The binder covered a surface of the target, a bacterial YubB ferredoxin-like domain-containing protein, that ran from a helix rich in aromatic side chains, across loops bearing two tryptophans, to a stretch of proline, tyrosine and glycine. Acidic residues were scattered along it. The 90-residue minibinder lay across this surface mainly with its first helix, supported by two more helices and a loop.

Target sequence: MKYCFVEFQVDDSKIFNALCKVFNEIKKDKDNNSWRNEEDWLIFFDRKALSHFWWPSEEEETEHFRRWFATPVEQRWTDPSLETPWDFYSMFDAFQNGEYQLIACRMVSTNRARLEFEPFSYPYGGTGAIQALVESFDFVIIAEDDGIEYTKFNL

Starting binder sequence: SLEELIEKGGRHANLAKDRFRALQKAVDFLEANPGSDDPRVVKVREGDAIDSLEDIIEFLREKAYIDENGDVDEAAFDAYVAEIREVVES

A model of the two together, with the target as the first chain:
Amino acid sequence: MKYCFVEFQVDDSKIFNALCKVFNEIKKDKDNNSWRNEEDWLIFFDRKALSHFWWPSEEEETEHFRRWFATPVEQRWTDPSLETPWDFYSMFDAFQNGEYQLIACRMVSTNRARLEFEPFSYPYGGTGAIQALVESFDFVIIAEDDGIEYTKFNL
Amino acid sequence: SLEELIEKGGRHANLAKDRFRALQKAVDFLEANPGSDDPRVVKVREGDAIDSLEDIIEFLREKAYIDENGDVDEAAFDAYVAEIREVVES
Repeated sequence: MKYCFVEFQVDDSKIFNALCKVFNEIKKDKDNNSWRNEEDWLIFFDRKALSHFWWPSEEEETEHFRRWFATPVEQRWTDPSLETPWDFYSMFDAFQNGEYQLIACRMVSTNRARLEFEPFSYPYGGTGAIQALVESFDFVIIAEDDGIEYTKFNL
Repeated sequence: SLEELIEKGGRHANLAKDRFRALQKAVDFLEANPGSDDPRVVKVREGDAIDSLEDIIEFLREKAYIDENGDVDEAAFDAYVAEIREVVES
């Protein structure tokens, strides 16, 4: 039996261990359906990792969402001018509300690892939060299996 | 107010895109594989697909189909829901 996964290159085992630590803490809260305060997640991310997320100024936030809400809803999905990095707290909301079980963060070879998960249903809300988490630790995602298809990411 | 609109859905813009794309991908997969016995097709068809669709559809209505006035774009939303249900229930 094969789990769904996001697969990534690992070039630093200490950074990988840090990713696994936060993965296991997310898994703990999700398995127990008992979520810590969102600010309590900040301690797992150093300044470099946090910089992968969207931290707009008040003016940037206001302008972005003025454009977002002024854009017809059917166009919002594909308009590249509306793309931002993930909001940090929204990533944890995605984990909380994703209809899947988190399984493991593990090495699969000397330089590759997987975040493994198993959907309860289809659709289950996507892999975006899982990818954002991996990328926040500067790992390069090379493939995913989302339960519908295997996708190889070309570098 | 814009602040209220941001709290309603703006914080979750990436989540809404992710869920929309995941839903479309599942629907396209079912449409491309009618009656298949492939385990992945069976899992998409036999899971809590309707209940899961309702949860994602409710999320999209509340967070993603809101116009600049804070109102749901009922025409766009209703058209989208009708399309999804036709494929899932076929």

All structures, and every verdict on whether binding rose, fell or held, were computed rather than measured. Each variant was made from, and compared with, the best design so far, called the incumbent. Replacements were always in the binder.

## Variant 1: positions 14 and 66

Carrying histidine in place of Asn14 and glycine in place of Ile66, the binder was predicted to attach less firmly. Histidine kept the hydrogen bonds to target Thr84 and Pro85. Glycine kept a backbone hydrogen bond to target Arg76 but lost the contact with Phe69, and binder Leu2 and Ala13 also lost packing on that aromatic helix. Reduced nonpolar contact may have been the cost, though neither replacement was tested alone.

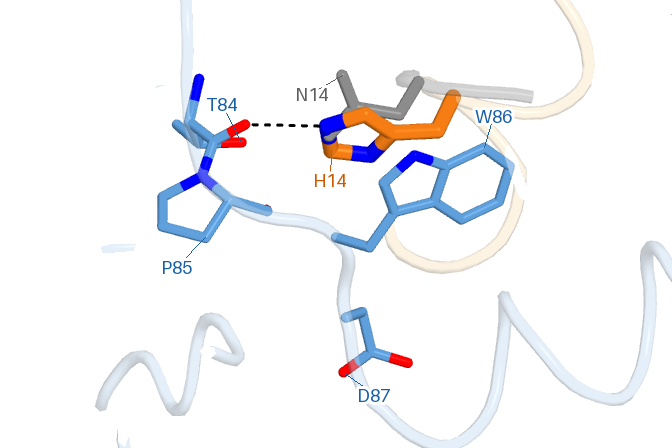
Histidine (orange) in place of Asn14 (gray), with target Thr84, Pro85, Trp86 and Asp87 (blue). Only one of the repeated predictions is pictured each time, with dashes for its possible hydrogen bonds; only those that persist from model to model count as bonds in the text.

## Variant 2: position 5

Phenylalanine in place of Leu5 was evaluated for its effect on binding, and the prediction was unfavorable. Both side chains rested against target Phe69, but nearby binder Leu2 lost contact with target Thr62 and Phe65. The rigid ring may have displaced the start of the first helix.

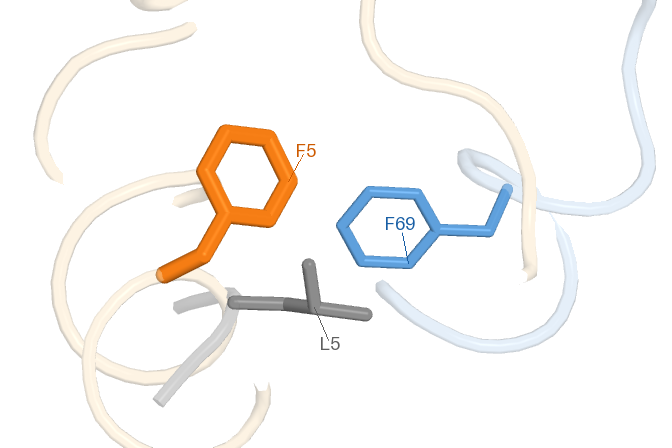
Phenylalanine in place of Leu5, with target Phe69.

## Variant 3: position 15

The predicted consequence of glutamate in place of Leu15 was strengthened binding. From the first helix, glutamate lay against target Trp86 and Ala94 as leucine had, and added a hydrogen bond to Asn97. Its carbon stem apparently served for packing while its tip reached a polar partner, outweighing contacts lost by binder Ala26 and Arg40. This variant became the incumbent.

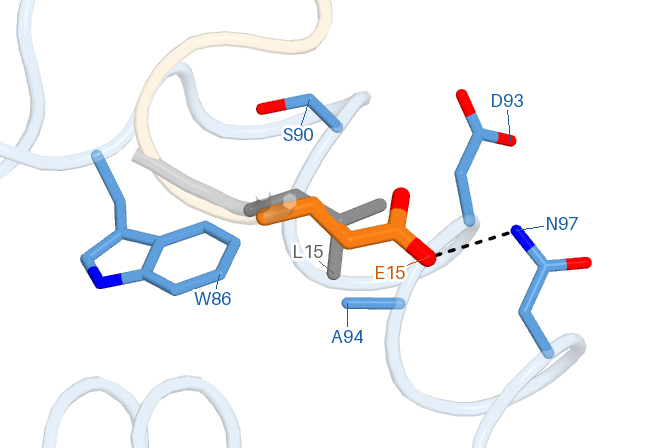
Glutamate in place of Leu15, with target Trp86, Ala94 and Asn97.

## Variant 4: position 44

With glutamine in place of Val44, the complex was predicted to form about as readily. Either side chain reached from the second helix to target Tyr122, suggesting that this contact did not require a purely nonpolar residue. Polar contacts along the first helix were both gained and lost, and the incumbent stood.

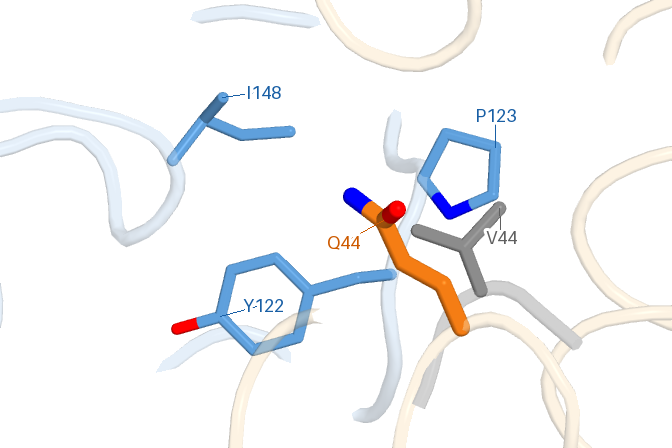
Glutamine in place of Val44, with target Tyr122, Pro123 and Ile148.

## Variant 5: position 5

Carrying glutamine in place of Leu5, the binder was expected to attach with similar firmness. Glutamine maintained the contact with target Phe69, and its flexible chain presumably fitted more easily than phenylalanine had. A new salt bridge from binder Arg21 to target Glu83 brought no clear benefit. Leucine stayed.

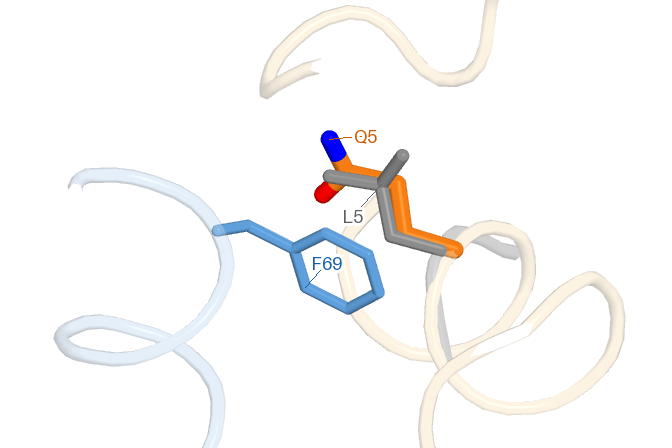
Glutamine in place of Leu5, with target Phe69.

## Variant 6: position 22

For glutamine in place of Ala22, the computed call on binding was neutral. Alanine, in the first helix, only grazed the target loop from Pro123 to Gly126, whereas glutamine pressed against it and hydrogen-bonded to its backbone. Binder Asn14, Arg21 and Leu23 lost contacts, however, which may have cancelled the gain. The replacement was not kept.

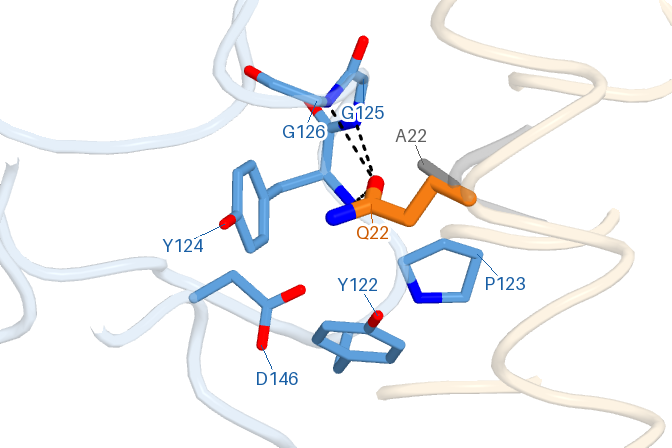
Glutamine in place of Ala22, with target Tyr122 through Gly126 and Asp146.

## Variant 7: position 22

The modelled consequence of serine in place of Ala22 was preserved binding. Serine made hydrogen bonds that alanine lacked, to the backbone of target Tyr124, Gly125 and Gly126. Polar groups must give up water to form such bonds, which could explain why they brought no advantage. Alanine remained.

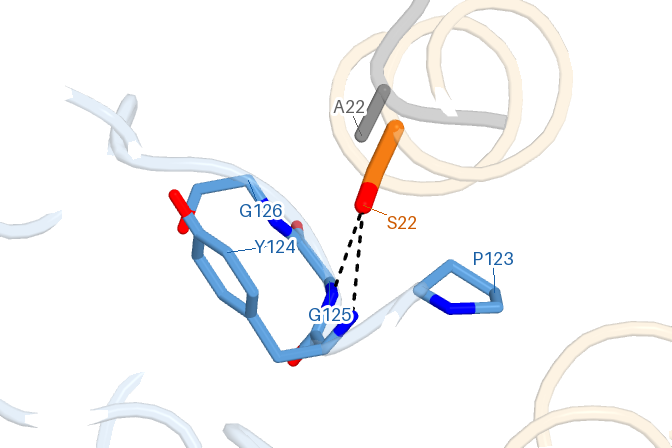
Serine in place of Ala22, with target Pro123 through Gly126.

## Variant 8: positions 20 and 48

With glutamine in place of Phe20 and leucine in place of Asp48, the complex was predicted to form more readily. Glutamine, in the first helix, met target Trp77 as phenylalanine had. In the second helix, aspartate had lacked a consistent partner, while leucine settled against target Pro123. That nonpolar contact was a plausible source of the gain, but the two effects could not be separated. Both replacements entered the incumbent.

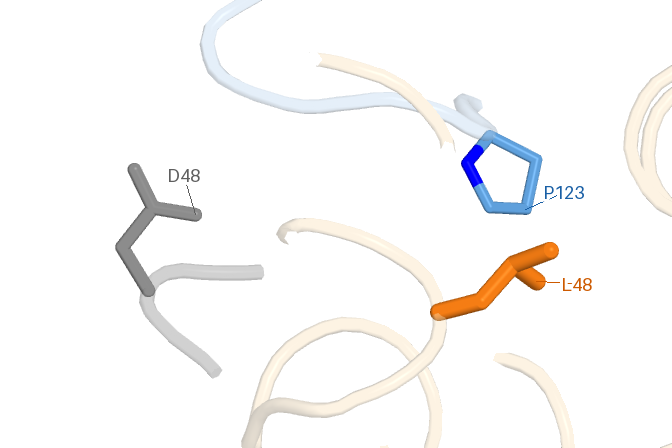
Leucine in place of Asp48 beside target Pro123, with the old binder laid onto the new pose.

## Variant 9: position 56

Carrying histidine in place of Ile56, the binder was predicted to hold about as firmly. This third-helix position still touched target Pro123 and Tyr124, and gained a hydrogen bond to the Pro123 backbone. Possibly offsetting this, binder Ala64 lost its bond to target Arg76, and binder Ile66 left target Phe69. Isoleucine was retained.

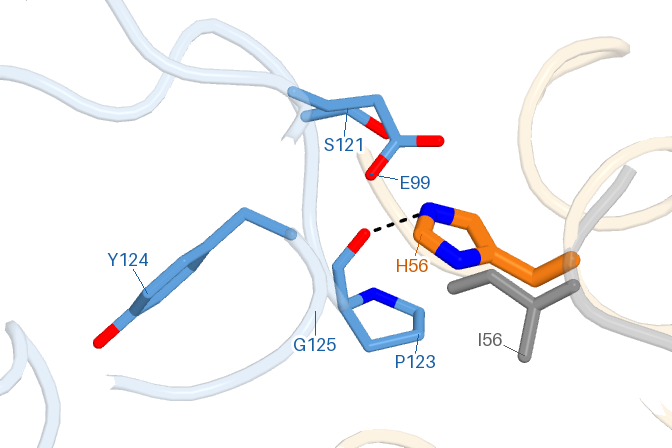
Histidine in place of Ile56, with target Glu99, Pro123 and Tyr124.

## Variant 10: position 9

Tyrosine in place of Gly9 was assessed for binding, and the prediction was strongly favorable. Glycine had scarcely reached target Phe69, but tyrosine packed against it. Binder Arg11 also gained contact with target Tyr89 and Ser90, and binder Ala13 with target Phe65, although binder Lys43 lost its salt bridge. The ring probably filled a gap, and removing glycine may also have steadied the first helix. This variant became the incumbent.

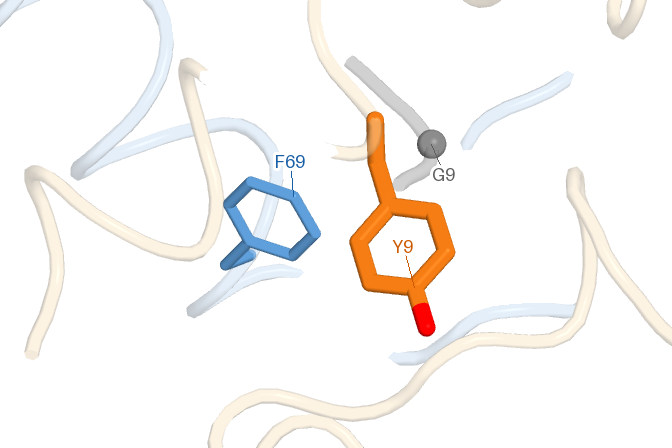
Tyrosine in place of Gly9, with target Phe69.

## Variant 11: position 20

The computed consequence of tyrosine in place of Gln20 was weakened binding. Tyrosine touched target Trp77 just as glutamine did, while binder Leu53 and Ile56 lost contact with target Pro123 and Tyr124, respectively. A bulky ring here may have disturbed the third helix, consistent with the earlier gain when Phe20 was among the residues replaced.

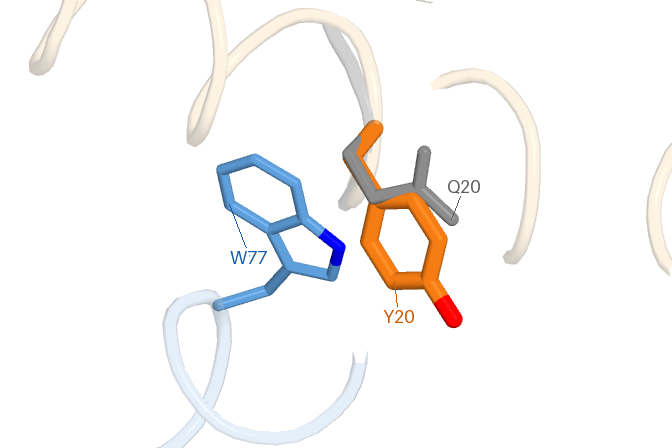
Tyrosine in place of Gln20, with target Trp77.

## Variant 12: position 68

With glycine in place of Glu68, the complex was expected to form about as readily. This binder loop position gave up most of its contact with target Phe69. The contact seemingly mattered little, perhaps because binder Leu5 and Tyr9 already covered that ring. The incumbent was unchanged.

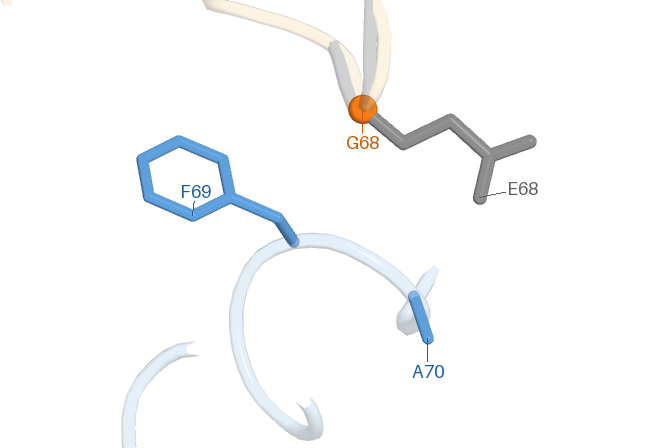
Glycine in place of Glu68, with target Phe69 and Ala70.

## Variant 13: positions 22 and 66

Carrying histidine in place of Ala22 and glycine in place of Ile66, the binder was predicted to attach less firmly. Histidine added packing and hydrogen bonds along target Pro123 to Gly126, and glycine preserved the backbone bond to target Arg76, so these contacts did not explain the decline. Glycine at 66 had now appeared in two unfavorable variants and may have loosened its loop, but histidine could not be cleared.

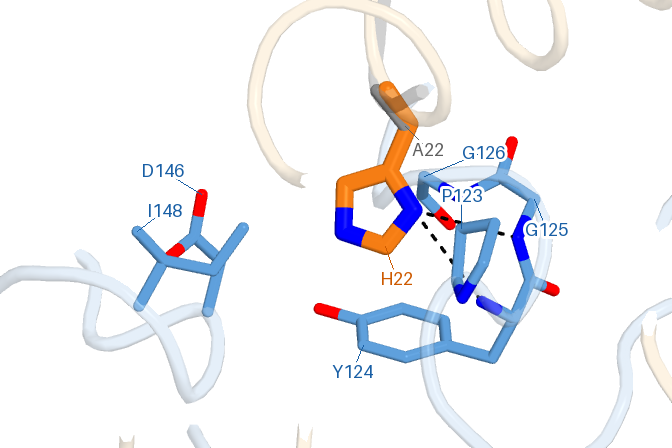
Histidine in place of Ala22, with target Pro123 through Gly126, Asp146 and Ile148.

## Variant 14: positions 13 and 19

Arginine in place of Ala13 and isoleucine in place of Arg19 were evaluated together, and the computed call was neutral. The new arginine reached target Trp54, hydrogen-bonded to Thr84 and formed a salt bridge with Asp87. Further along the first helix, isoleucine gave up the salt bridge with target Glu99 and the bond to the Asn97 backbone. Gain and loss may have balanced, and neither replacement was kept.

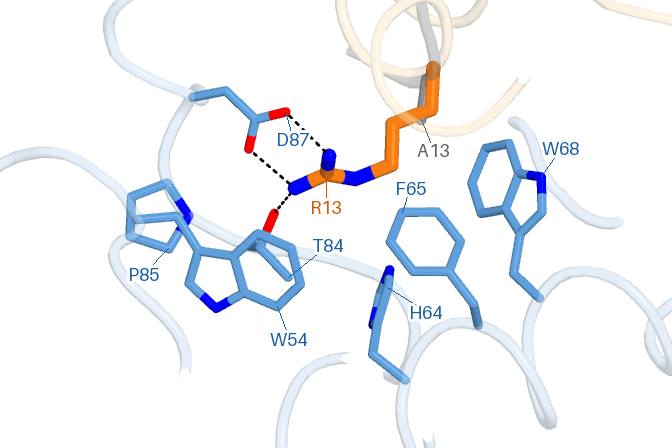
Arginine in place of Ala13, with target Trp54, Phe65, Trp68, Thr84 and Asp87.

## Variant 15: position 66

The predicted consequence of glutamine in place of Ile66 was preserved binding. The hydrogen bond to target Arg76 came from the binder's backbone and survived the exchange. A nonpolar side chain therefore seemed unnecessary here, though the incumbent kept isoleucine.

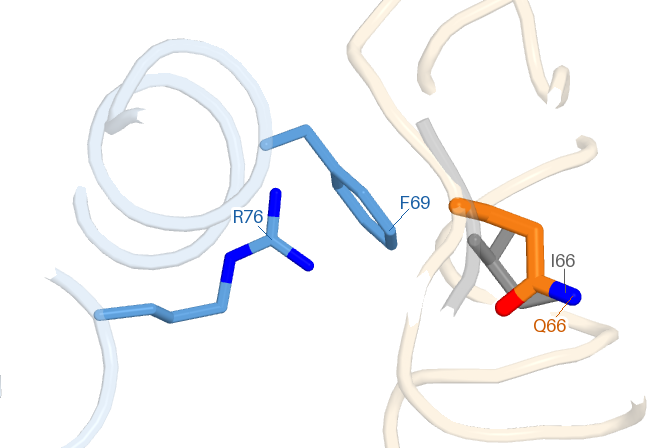
Glutamine in place of Ile66, with target Phe69 and Arg76.

## Variant 16: position 15

With asparagine in place of Glu15, the modelled complex formed about as readily. The shorter side chain still lay against target Trp86 and Ala94 but no longer reached Asn97. Glutamate's advantage over leucine may thus have owed more to polarity than to that particular hydrogen bond. Glutamate stayed.

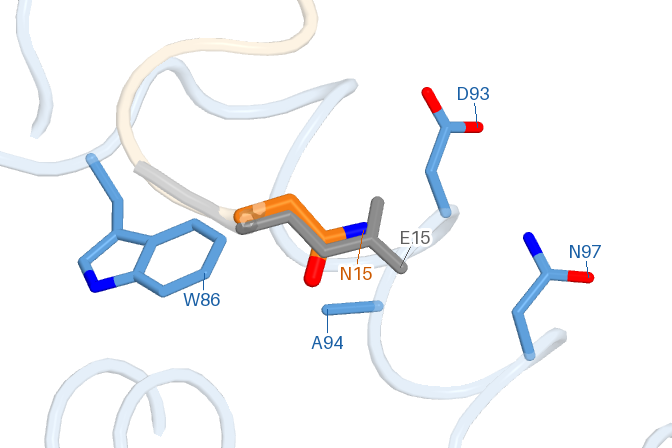
Asparagine in place of Glu15, with target Trp86, Asp93, Ala94 and Asn97.

## Variant 17: positions 13 and 23

Carrying tyrosine in place of Ala13 and histidine in place of Leu23, the binder was expected to attach less firmly. Tyrosine kept alanine's partners and added target Trp54, His64 and Thr84, while histidine stayed against target Pro123. Binder Asn14 lost its hydrogen bond to target Thr84, and binder Ile56 left target Pro123. Crowding at 13 or polarity at 23 could have been responsible.

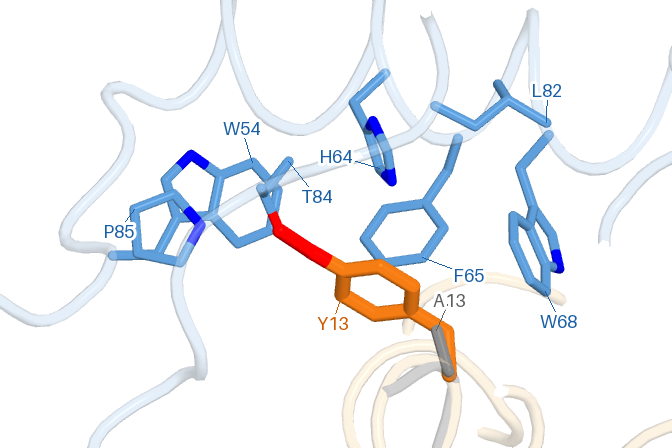
Tyrosine in place of Ala13, with target Trp54, His64, Phe65, Trp68 and Thr84.

## Variant 18: positions 19 and 20

For leucine in place of Arg19 with glutamate in place of Gln20, the binding prediction was unfavorable. Leucine touched target Pro123 but forfeited arginine's bonds to Asn97 and Glu99. Glutamate remained against target Trp77 and added a hydrogen bond to it. Together they made the binder more negative, which probably suited this acidic surface poorly.

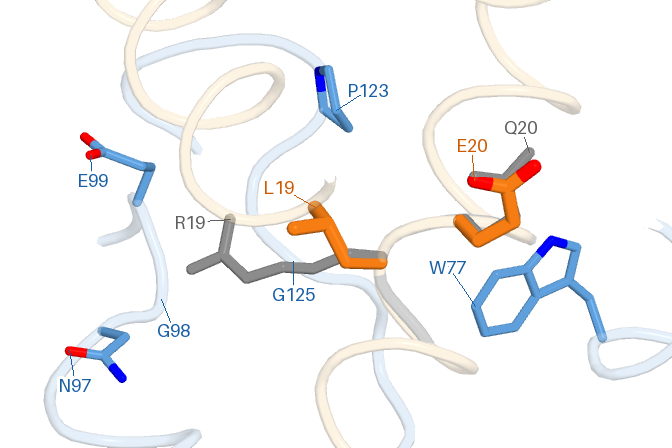
Leucine in place of Arg19 and glutamate in place of Gln20, with target Trp77, Asn97, Glu99 and Pro123.

## The final incumbent

The best design was variant 10, with tyrosine in place of Gly9, glutamate in place of Leu15, glutamine in place of Phe20 and leucine in place of Asp48. It was predicted to bind far better than the start, and its interface was modelled with confidence.

Final binder sequence: SLEELIEKYGRHANEAKDRQRALQKAVDFLEANPGSDDPRVVKVREGLAIDSLEDIIEFLREKAYIDENGDVDEAAFDAYVAEIREVVES

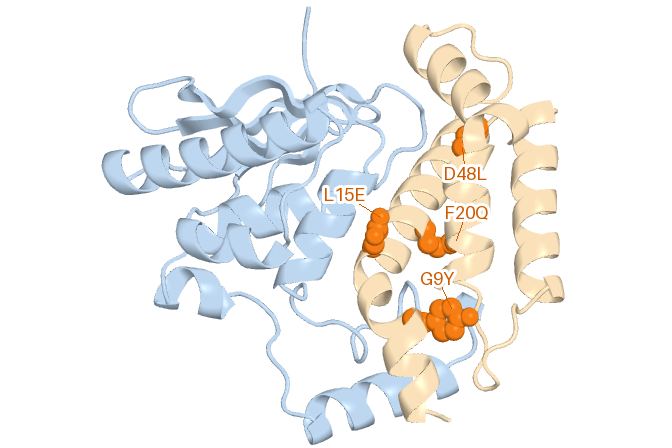
The final complex, with the target pale blue, the binder pale orange and side chains that differ from the start as orange spheres.

## What the target wanted

The predictions favored a first helix seated closely on the target's aromatic residues. Tyrosine at binder position 9, against target Phe69, gave the largest gain, while binder Leu2, Ile6 and Ala13 covered target Phe65. They also favored a polar residue at 15 beside target Trp86, and glutamine over tyrosine at 20 beside target Trp77. Binder Leu23, Leu48, Leu53 and Ile56 gave target Pro123 a nonpolar surround, although Leu48 was introduced only alongside Gln20.

In the favored design, binder Arg11, Lys17, Arg19, Arg21 and Lys25 paired with the target's acidic residues, and binder Asn14 and Asp18 hydrogen-bonded to its loops. Most of these were never varied, so their importance was inferred from the model.

The predictions argued against phenylalanine at binder position 5 and tyrosine at 20. Paired replacements cast less certain doubt on glycine at 66, tyrosine at 13 with histidine at 23, and a shift toward negative charge at 19 and 20. Extra hydrogen bonds from 22 or 56 brought no predicted gain, so added contacts were best judged together with what the rest of the interface lost.